Editing a minibinder against Shewanella ribosomal-protein-serine acetyltransferase

The target is ribosomal-protein-serine acetyltransferase from Shewanella.

Target sequence: MIALYTDRLVIRTIQQNDWSNVLAINSDQTVLTHIRPVTSTADIESTFKQRLEPWSYDSGEWLTLIIETIQDKTFVGLTGFYKESEAMNRAEVGYLISPNQQGLGYGTESLKEVIDWGIHEFNIQKFIGYCAVDNIGSAQVMRKCGFIQEGLLRQNHQIGDRQIDEYLFGLLQSDIRI

Starting minibinder sequence: MKEEIRELIEKVKKGDEKAFKKFKKFLKEYADSKDSILSVGIRELLERSKGGFEKKRRRYLGIFKELEKELE

Structure prediction before any mutation:
């Protein structure tokens, strides 16, 4: 069980009763427009069931955490990471924020806490993230968390029939001061 | 008991370092006696809290909000 508290948020282990929120955010084309196509409910459910299983960093599987407000338990989104490189102890981060919860600083607030926790628990040496060049909000979250753009990767991801350019962002453990 | 904890929270919000040390002792005892999402969050925060007093105080603000609800 994971539970991380910030000023306004709790970031916690995904649970069975989160299904309706997880389905809703993964079915929202406006959320996924820069990330991936919306898939079938059956595909979303299959992934959800996998994410309910006990997680370990060494498994290399995605950690999926629920972001909620402390005040009224409003669902904000999903966040997490996975061990992208065993040799380098490097993790790739990812997050989705519900449309009605965007623009409130929750992406930045939650990701900072998850990174701090990941460093403490797993001694993660570097975090990376990709975002579409047109995903201005995601790029801003990355920069506010202290990530540095390390590349512009031309035609690096396909969404439906579109080939999209992506920024590659990196954040070293040594970039973070406590 | 409840009133004492509310006073301690208010003192910590105002920057009272002695109150913060007492509050952390209470939080440890609280987390050891409970099995909840909040108790997990308290243990994580106590294990990771480093740095100066003001930086630590800000990290506990969410915990204060949750505890104040439970004291009502």
């Amino acid at each position: 069980m994971i539970a991380l508290y910030t000023d306004r948020l709790v970031i916690r282990t995904i649970q069975q009763n989160d299904w309706s929120n997880v389905l809703a955010i993964n079915s929202d084309q406006t959320v996924l427009t820069h990330i991936r196509p919306v898939t079938s409910t059956a595909d979303i459910e299959s992934t959800f069931k996998q994410r309910l299983e006990p997680w370990s960093y060494d498994s290399g599987e995605w950690l999926t955490l629920i972001i909620e407000t402390i005040q009224d338990k409003t669902f904000v989104g999903l966040t997490g990471f996975y061990k992208e490189s065993e040799a380098m102890n490097r993790a790739e981060v990812g997050y989705l924020i519900s449309p009605n919860q965007q623009g409130l600083g929750y992406g930045t607030e939650s990701l900072k806490e998850v990174i701090d926790w990941g460093i403490h628990e797993f001694n993660i040496q570097k975090f990376i993230g990709y975002c579409a060049v047109d995903n201005i909000g995601s790029a801003q979250v990355m920069r506010k968390c202290g990530f540095i753009q390390e590349g512009l990767l031309r035609q690096n991801h396909q969404i439906g029939d579109r080939q999209i350019d992506e920024y590659l962002f990196g954040l070293l453990q040594s970039d973070i001061r406590i | 008991m409840k009133e004492e904890i509310r006073e301690l929270i208010e003192k910590v919000k105002k920057g009272d370092e002695k109150a913060f040390k007492k509050f952390k002792k209470f939080l440890k005892e609280y987390a050891d006696s409970k099995d909840s999402i909040l108790s997990v969050g308290i243990r994580e925060l106590l294990e990771r809290s480093k740095g100066g007093f003001e930086k630590k105080r800000r990290r506990y603000l969410g915990i204060f909000k949750e505890l104040e609800k439970e004291l009502e």

All structures and outcomes here come from computational prediction, and none is a laboratory measurement.

The first round makes the edit Ile63Phe in binder helix 4, where isoleucine rests against target Tyr5. The variant is predicted to bind far more weakly, so the starting design remains the parent sequence, the best so far and the base for the next edit. No reliable binding arrangement emerges, perhaps because the rigid phenyl ring needs more room than the space beside Tyr5 allows.

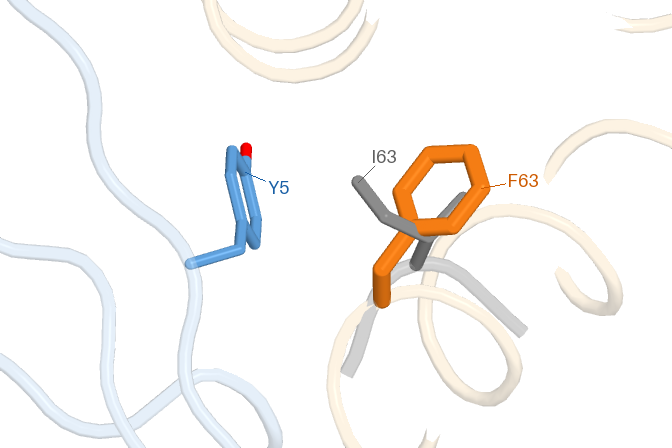
Binder edit Ile63Phe beside target Tyr5, with the old side chain in gray, the new one in orange and target residues in blue. Throughout, dashed lines are the polar contacts of just the one model drawn; the text counts only contacts that most of the models share.

Next, Leu61Pro replaces a helix 4 leucine that touches target Asp7. It ranks worse and is dropped. Proline still meets Asp7, but the salt bridge from binder Arg59 to target Glu113 disappears. Lacking a backbone amide hydrogen, proline may distort the helix and shift its neighbours.

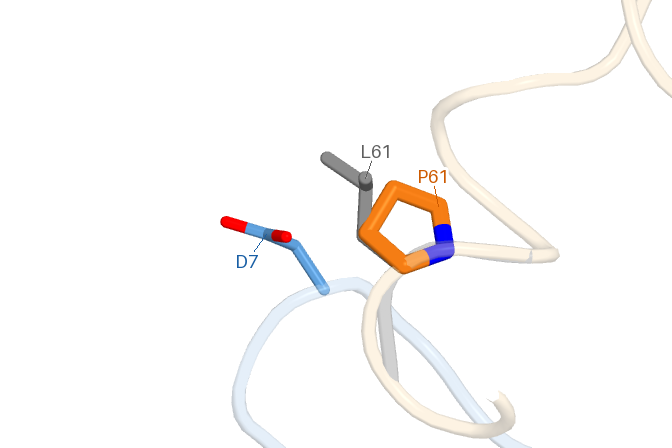
Binder edit Leu61Pro with target Asp7.

In helix 3, Ile37Tyr changes a residue that only grazes target Met1, Ala3, Tyr5, Val10 and Arg12. The modelled interaction gets weaker, and isoleucine stays. Tyrosine lies against Met1, Ala3 and Arg12 and hydrogen bonds to target Gln15, but binder Glu66 loses its salt bridge to target Lys73. Accommodating the ring may cost more elsewhere than it gains locally.

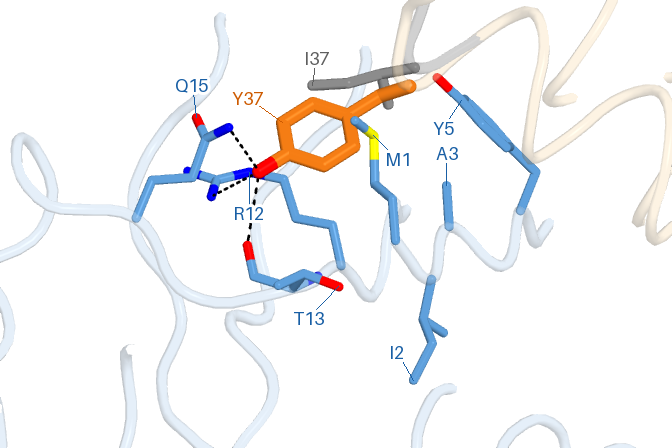
Binder edit Ile37Tyr among target residues including Met1, Ala3, Tyr5, Arg12 and Gln15.

Lys69Ile alters a helix 4 lysine that leans on target Gln71 and hydrogen bonds to the backbone of target Ile70 and Gln71. The edit is predicted to be beneficial and enters the parent sequence. Isoleucine gives up the hydrogen bonds and nestles against both residues, suggesting that nonpolar contact is worth more here than polar bonds that compete with water.

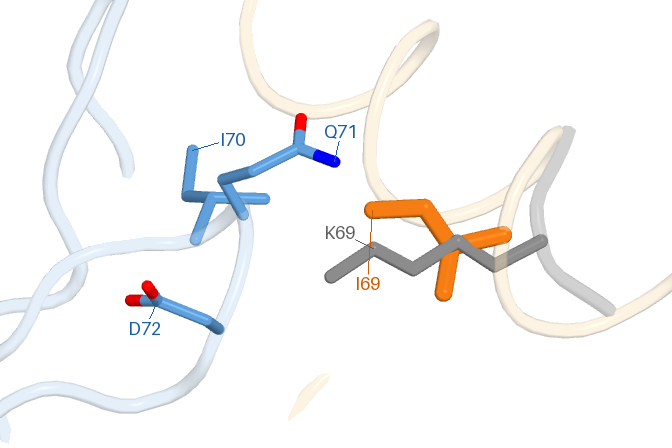
Binder edit Lys69Ile with target Ile70, Gln71 and Asp72.

The following round tries Lys24Leu in helix 2, where lysine has no lasting contact with the target. It comes out ahead in the prediction and is kept. Leucine does not engage the target either, and binder Ile37 loses a contact with target Met1, so the contacts do not explain the gain.

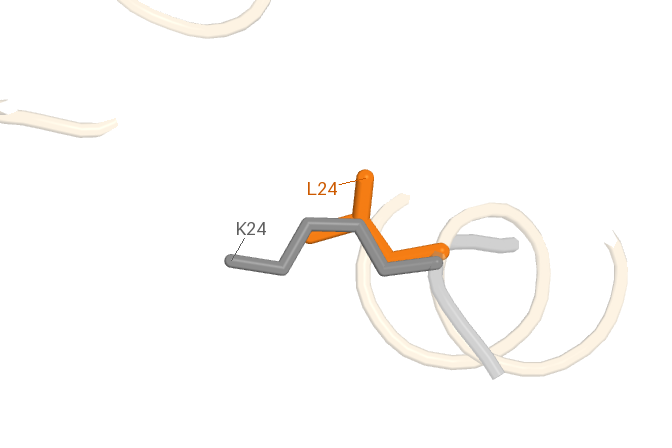
Binder edit Lys24Leu, with no target residue near enough to draw.

Ile63Phe and Glu66Ile then arrive together, replacing two helix 4 residues that touch target Tyr5. The pair ranks far worse and is discarded. Both new side chains meet Tyr5, and Ile66 also reaches target Ile70. However, binder Lys65 loses its salt bridge and hydrogen bond to target Asp7, and binder Ile69 leaves Ile70. The first round makes phenylalanine the likelier culprit, though Glu66Ile is not tested alone.

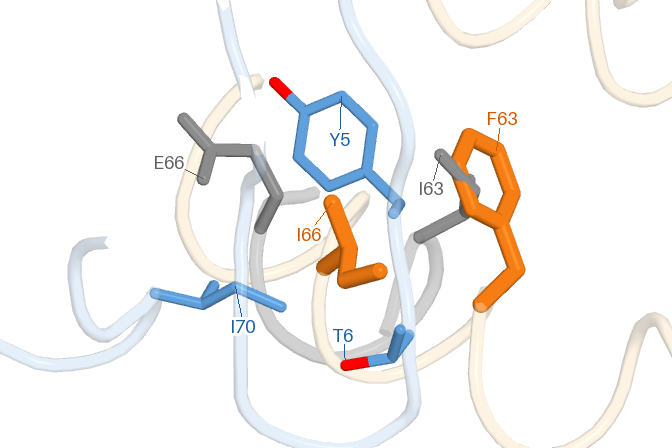
Binder edits Ile63Phe and Glu66Ile with target Tyr5, Thr6 and Ile70.

Another pair combines Leu45Met, at a helix 3 position without steady target contact, and Glu66Gln, at the glutamate lying against target Tyr5. This variant is predicted to bind more tightly, and both edits carry forward. Met45 brushes Tyr5, while Gln66 contacts both Tyr5 and target Ile70. A neutral amide may suit this largely nonpolar patch better than a charge, but either edit could be responsible.

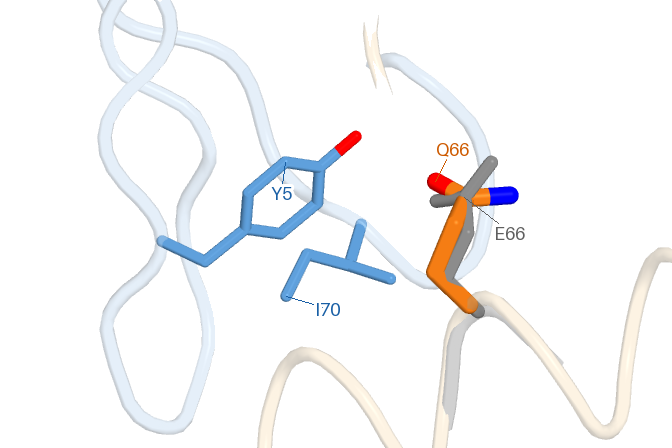
Binder edit Glu66Gln with target Tyr5 and Ile70.

Val40Glu changes the helix 3 valine that covers target Met1, Ile2 and Ala3. The modelled interaction becomes much weaker, so valine is retained. The binder can no longer be placed with confidence, plausibly because a carboxylate pressed against these nonpolar residues sheds water without gaining a partner.

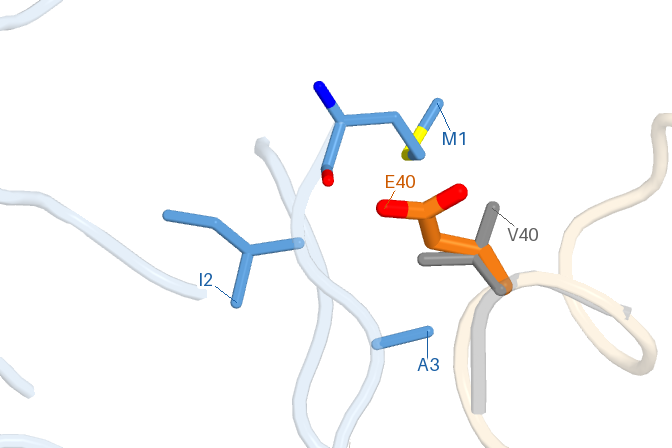
Binder edit Val40Glu, laid onto the earlier design's pose, with target Met1, Ile2 and Ala3.

Also in helix 3, Arg43Lys is paired with Glu47Ala. Arg43 has no persistent target contact, while Glu47 sits near the like charge of target Glu121. Together the edits are predicted to be neutral, and the parent sequence stands. Lys43 remains uninvolved and Ala47 just grazes target His120. Removing the apparent repulsion brings no net gain in this combination.

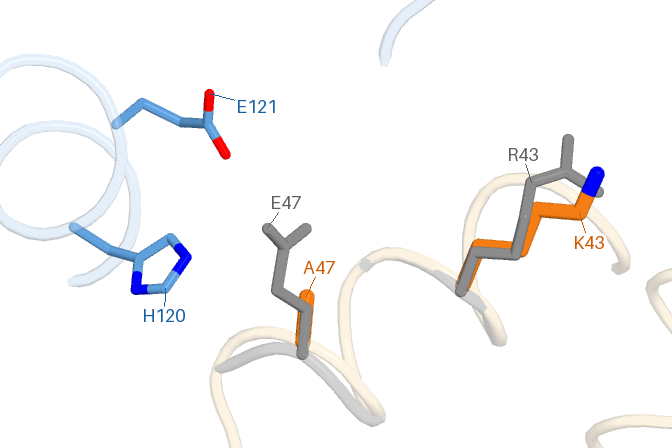
Binder edits Arg43Lys and Glu47Ala with target His120 and Glu121.

Met1Pro replaces the binder's first residue, in a loop with no regular target contact. The variant ranks about the same and is not adopted. Proline makes no steady contact either, and a chain end probably tolerates its restricted backbone more readily than a helix does.

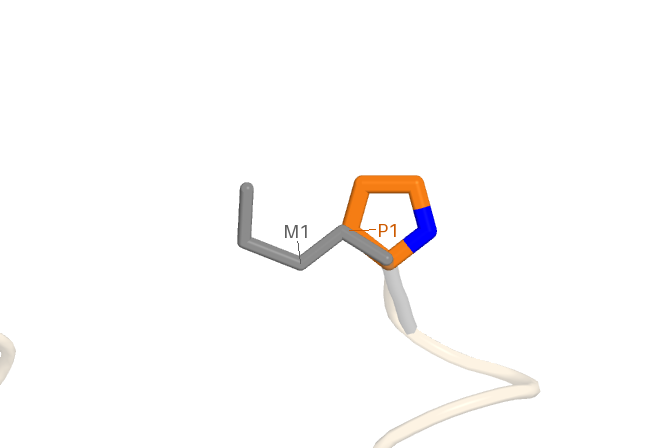
Binder edit Met1Pro, with no target residue close enough to show.

The next round joins Glu47Gln, near target Glu121, with Gly62Tyr, where a helix 4 glycine lightly touches target Tyr5, Thr6, Asp7 and Ile70. It comes out far behind in the prediction and is set aside. No dependable pose is found. A large ring in place of glycine could hold the helix off the target, although this round cannot separate the two edits.

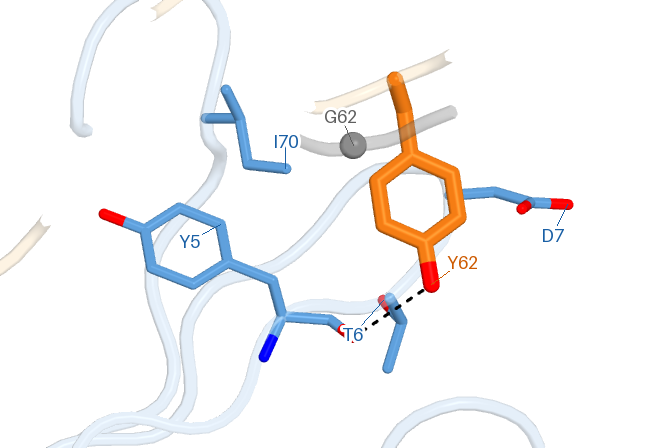
Binder edit Gly62Tyr with target Tyr5, Thr6, Asp7 and Ile70.

Three helix 4 edits follow at once: Ile63Tyr, Gln66Trp and Ile69Gln. On the target, Ile63 touches Tyr5, Gln66 touches Tyr5 and Ile70, and Ile69 touches Ile70 and Gln71. Predicted binding is far weaker, and none is kept. Tyr63 moves to target Thr6, Trp66 retains both partners, and Gln69 disengages. Binder Arg59 loses its salt bridge to target Asp116, and binder Lys65 its bonds to target Asp7. The two bulky rings may displace the helix, but no single edit can be blamed.

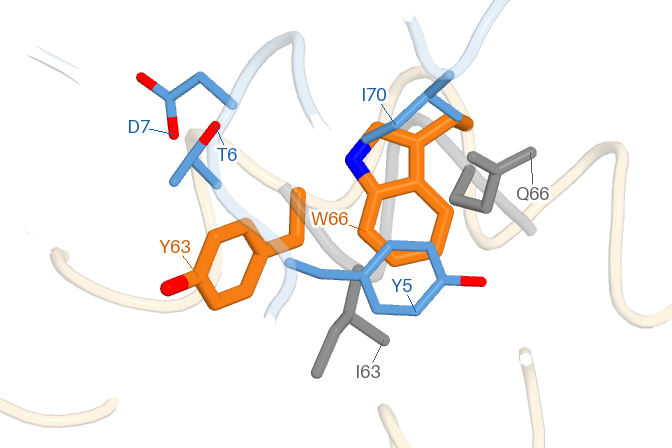
Binder edits Ile63Tyr and Gln66Trp, with the old binder laid onto the new pose, beside target Tyr5, Thr6, Asp7 and Ile70.

Ile63Ala puts a smaller side chain where isoleucine meets target Tyr5. It is predicted to be strongly deleterious and is rejected. Alanine scarcely reaches Tyr5, and binder Ile69 slips off target Gln71. Since both larger and smaller replacements fare poorly, this site seems to depend on isoleucine's size and branched shape.

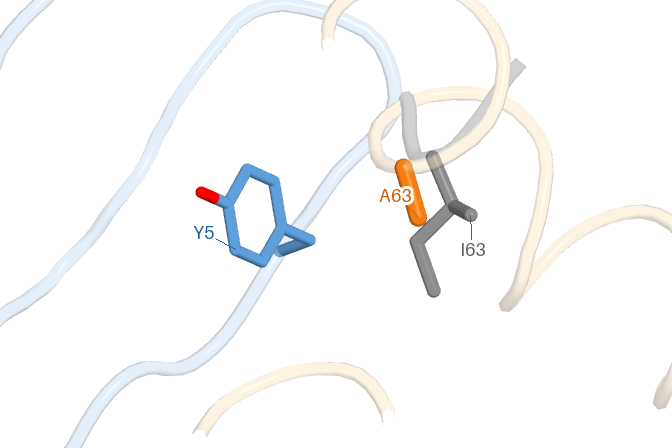
Binder edit Ile63Ala with target Tyr5.

Lys34His, Glu44Ser and Glu47Ala are tried together. Lys34 lies in a loop without steady target contact. In helix 3, Glu44 touches target Leu4 and hydrogen bonds to target Trp117, and both glutamates lie near target Glu121. The variant ranks better and becomes the parent sequence. His34 stays uninvolved, Ser44 skims target Ala3, Leu4 and Trp117, and the backbone of Ala47 hydrogen bonds to target His120, while binder Ile69 loses contact with target Gln71. Less charge repulsion may outweigh the lost contacts, but Glu47Ala was earlier part of a neutral pair, and the credit cannot be divided.

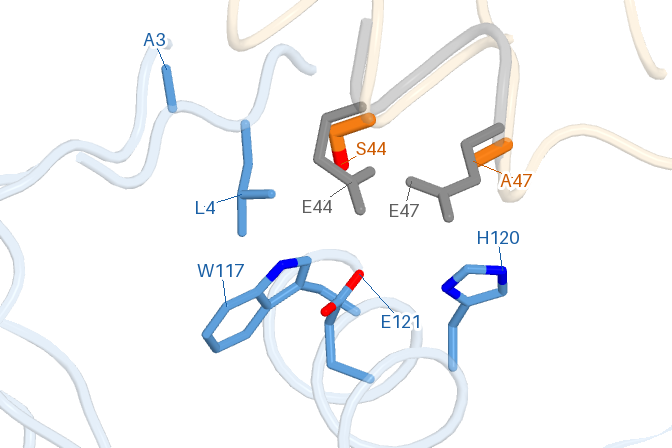
Binder edits Glu44Ser and Glu47Ala with target Ala3, Leu4, Trp117, His120 and Glu121.

Phe64Met changes a helix 4 residue with no sustained target contact. The modelled interaction gets stronger, and the edit is retained. Methionine gains no target partner, and the backbone hydrogen bond between binder Gly62 and target Thr6 is lost. The contacts leave the gain unexplained, though altered packing within the binder is possible.

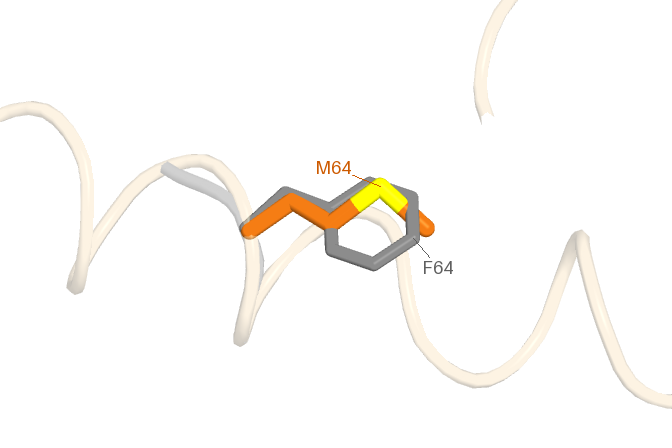
Binder edit Phe64Met, with no target residue within drawing range.

Gly62Tyr now appears alone, at the glycine that skims target Tyr5, Thr6, Asp7 and Ile70. It ranks far worse, so glycine stays. Tyrosine contacts Asp7 and Ile70, but binder Lys65 loses both bonds to Asp7 and binder Arg59 its salt bridge to target Asp116. This fits the earlier paired result and suggests that the helix needs glycine's small size to approach closely.

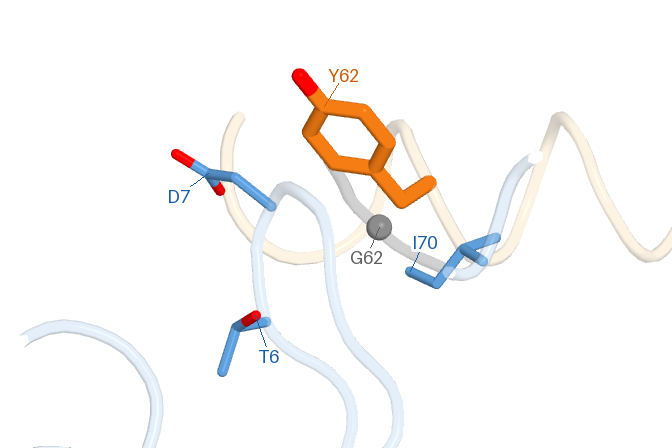
Binder edit Gly62Tyr with target Thr6, Asp7 and Ile70.

The best design carries Lys24Leu, Lys34His, Glu44Ser, Leu45Met, Glu47Ala, Phe64Met, Glu66Gln and Lys69Ile. It ranks far better than the start, and its interface is predicted with confidence.

Final sequence: MKEEIRELIEKVKKGDEKAFKKFLKFLKEYADSHDSILSVGIRSMLARSKGGFEKKRRRYLGIMKQLEIELE

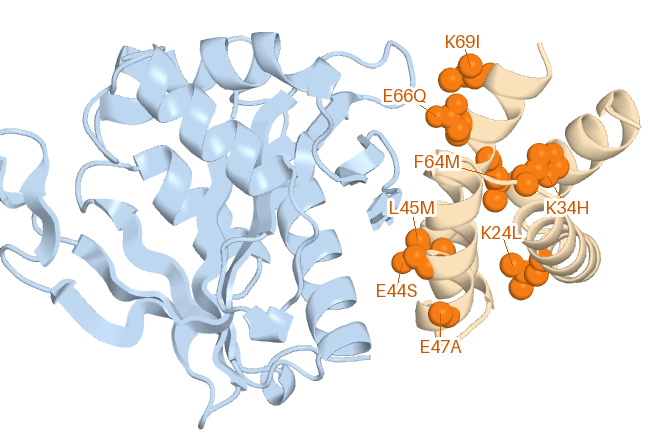
The final complex, with the target in pale blue, the binder in pale orange and side chains that differ from the start as orange spheres.

Against this target, the predictions favor a closely fitted nonpolar surface. Binder Ile37, Leu38 and Ile63 gather around target Tyr5, with isoleucine preferred over every replacement tried at 63, and binder Val40 covers target Met1, Ile2 and Ala3. Uncharged Gln66 and Ile69 extend the binder's contact to target Ile70 and Gln71.

Around that surface, the favored design keeps positive side chains. Binder Arg48 and Arg59 pair with target Glu113 and Asp116, with Arg48 also resting on target Trp117 and His120. Binder Lys65 pairs with target Asp7, and binder Lys55 reaches target Ile178. Small neutral residues at binder positions 44 and 47 appear to suit the region near target Glu121, although that evidence comes from combined edits.

The predictions disfavor aromatic rings at binder positions 37, 62 and 63, alanine at 63, a negative charge at 40 and proline at 61. They favor keeping glycine at 62 and avoiding bulk that adds local contact at the expense of the surrounding salt bridges.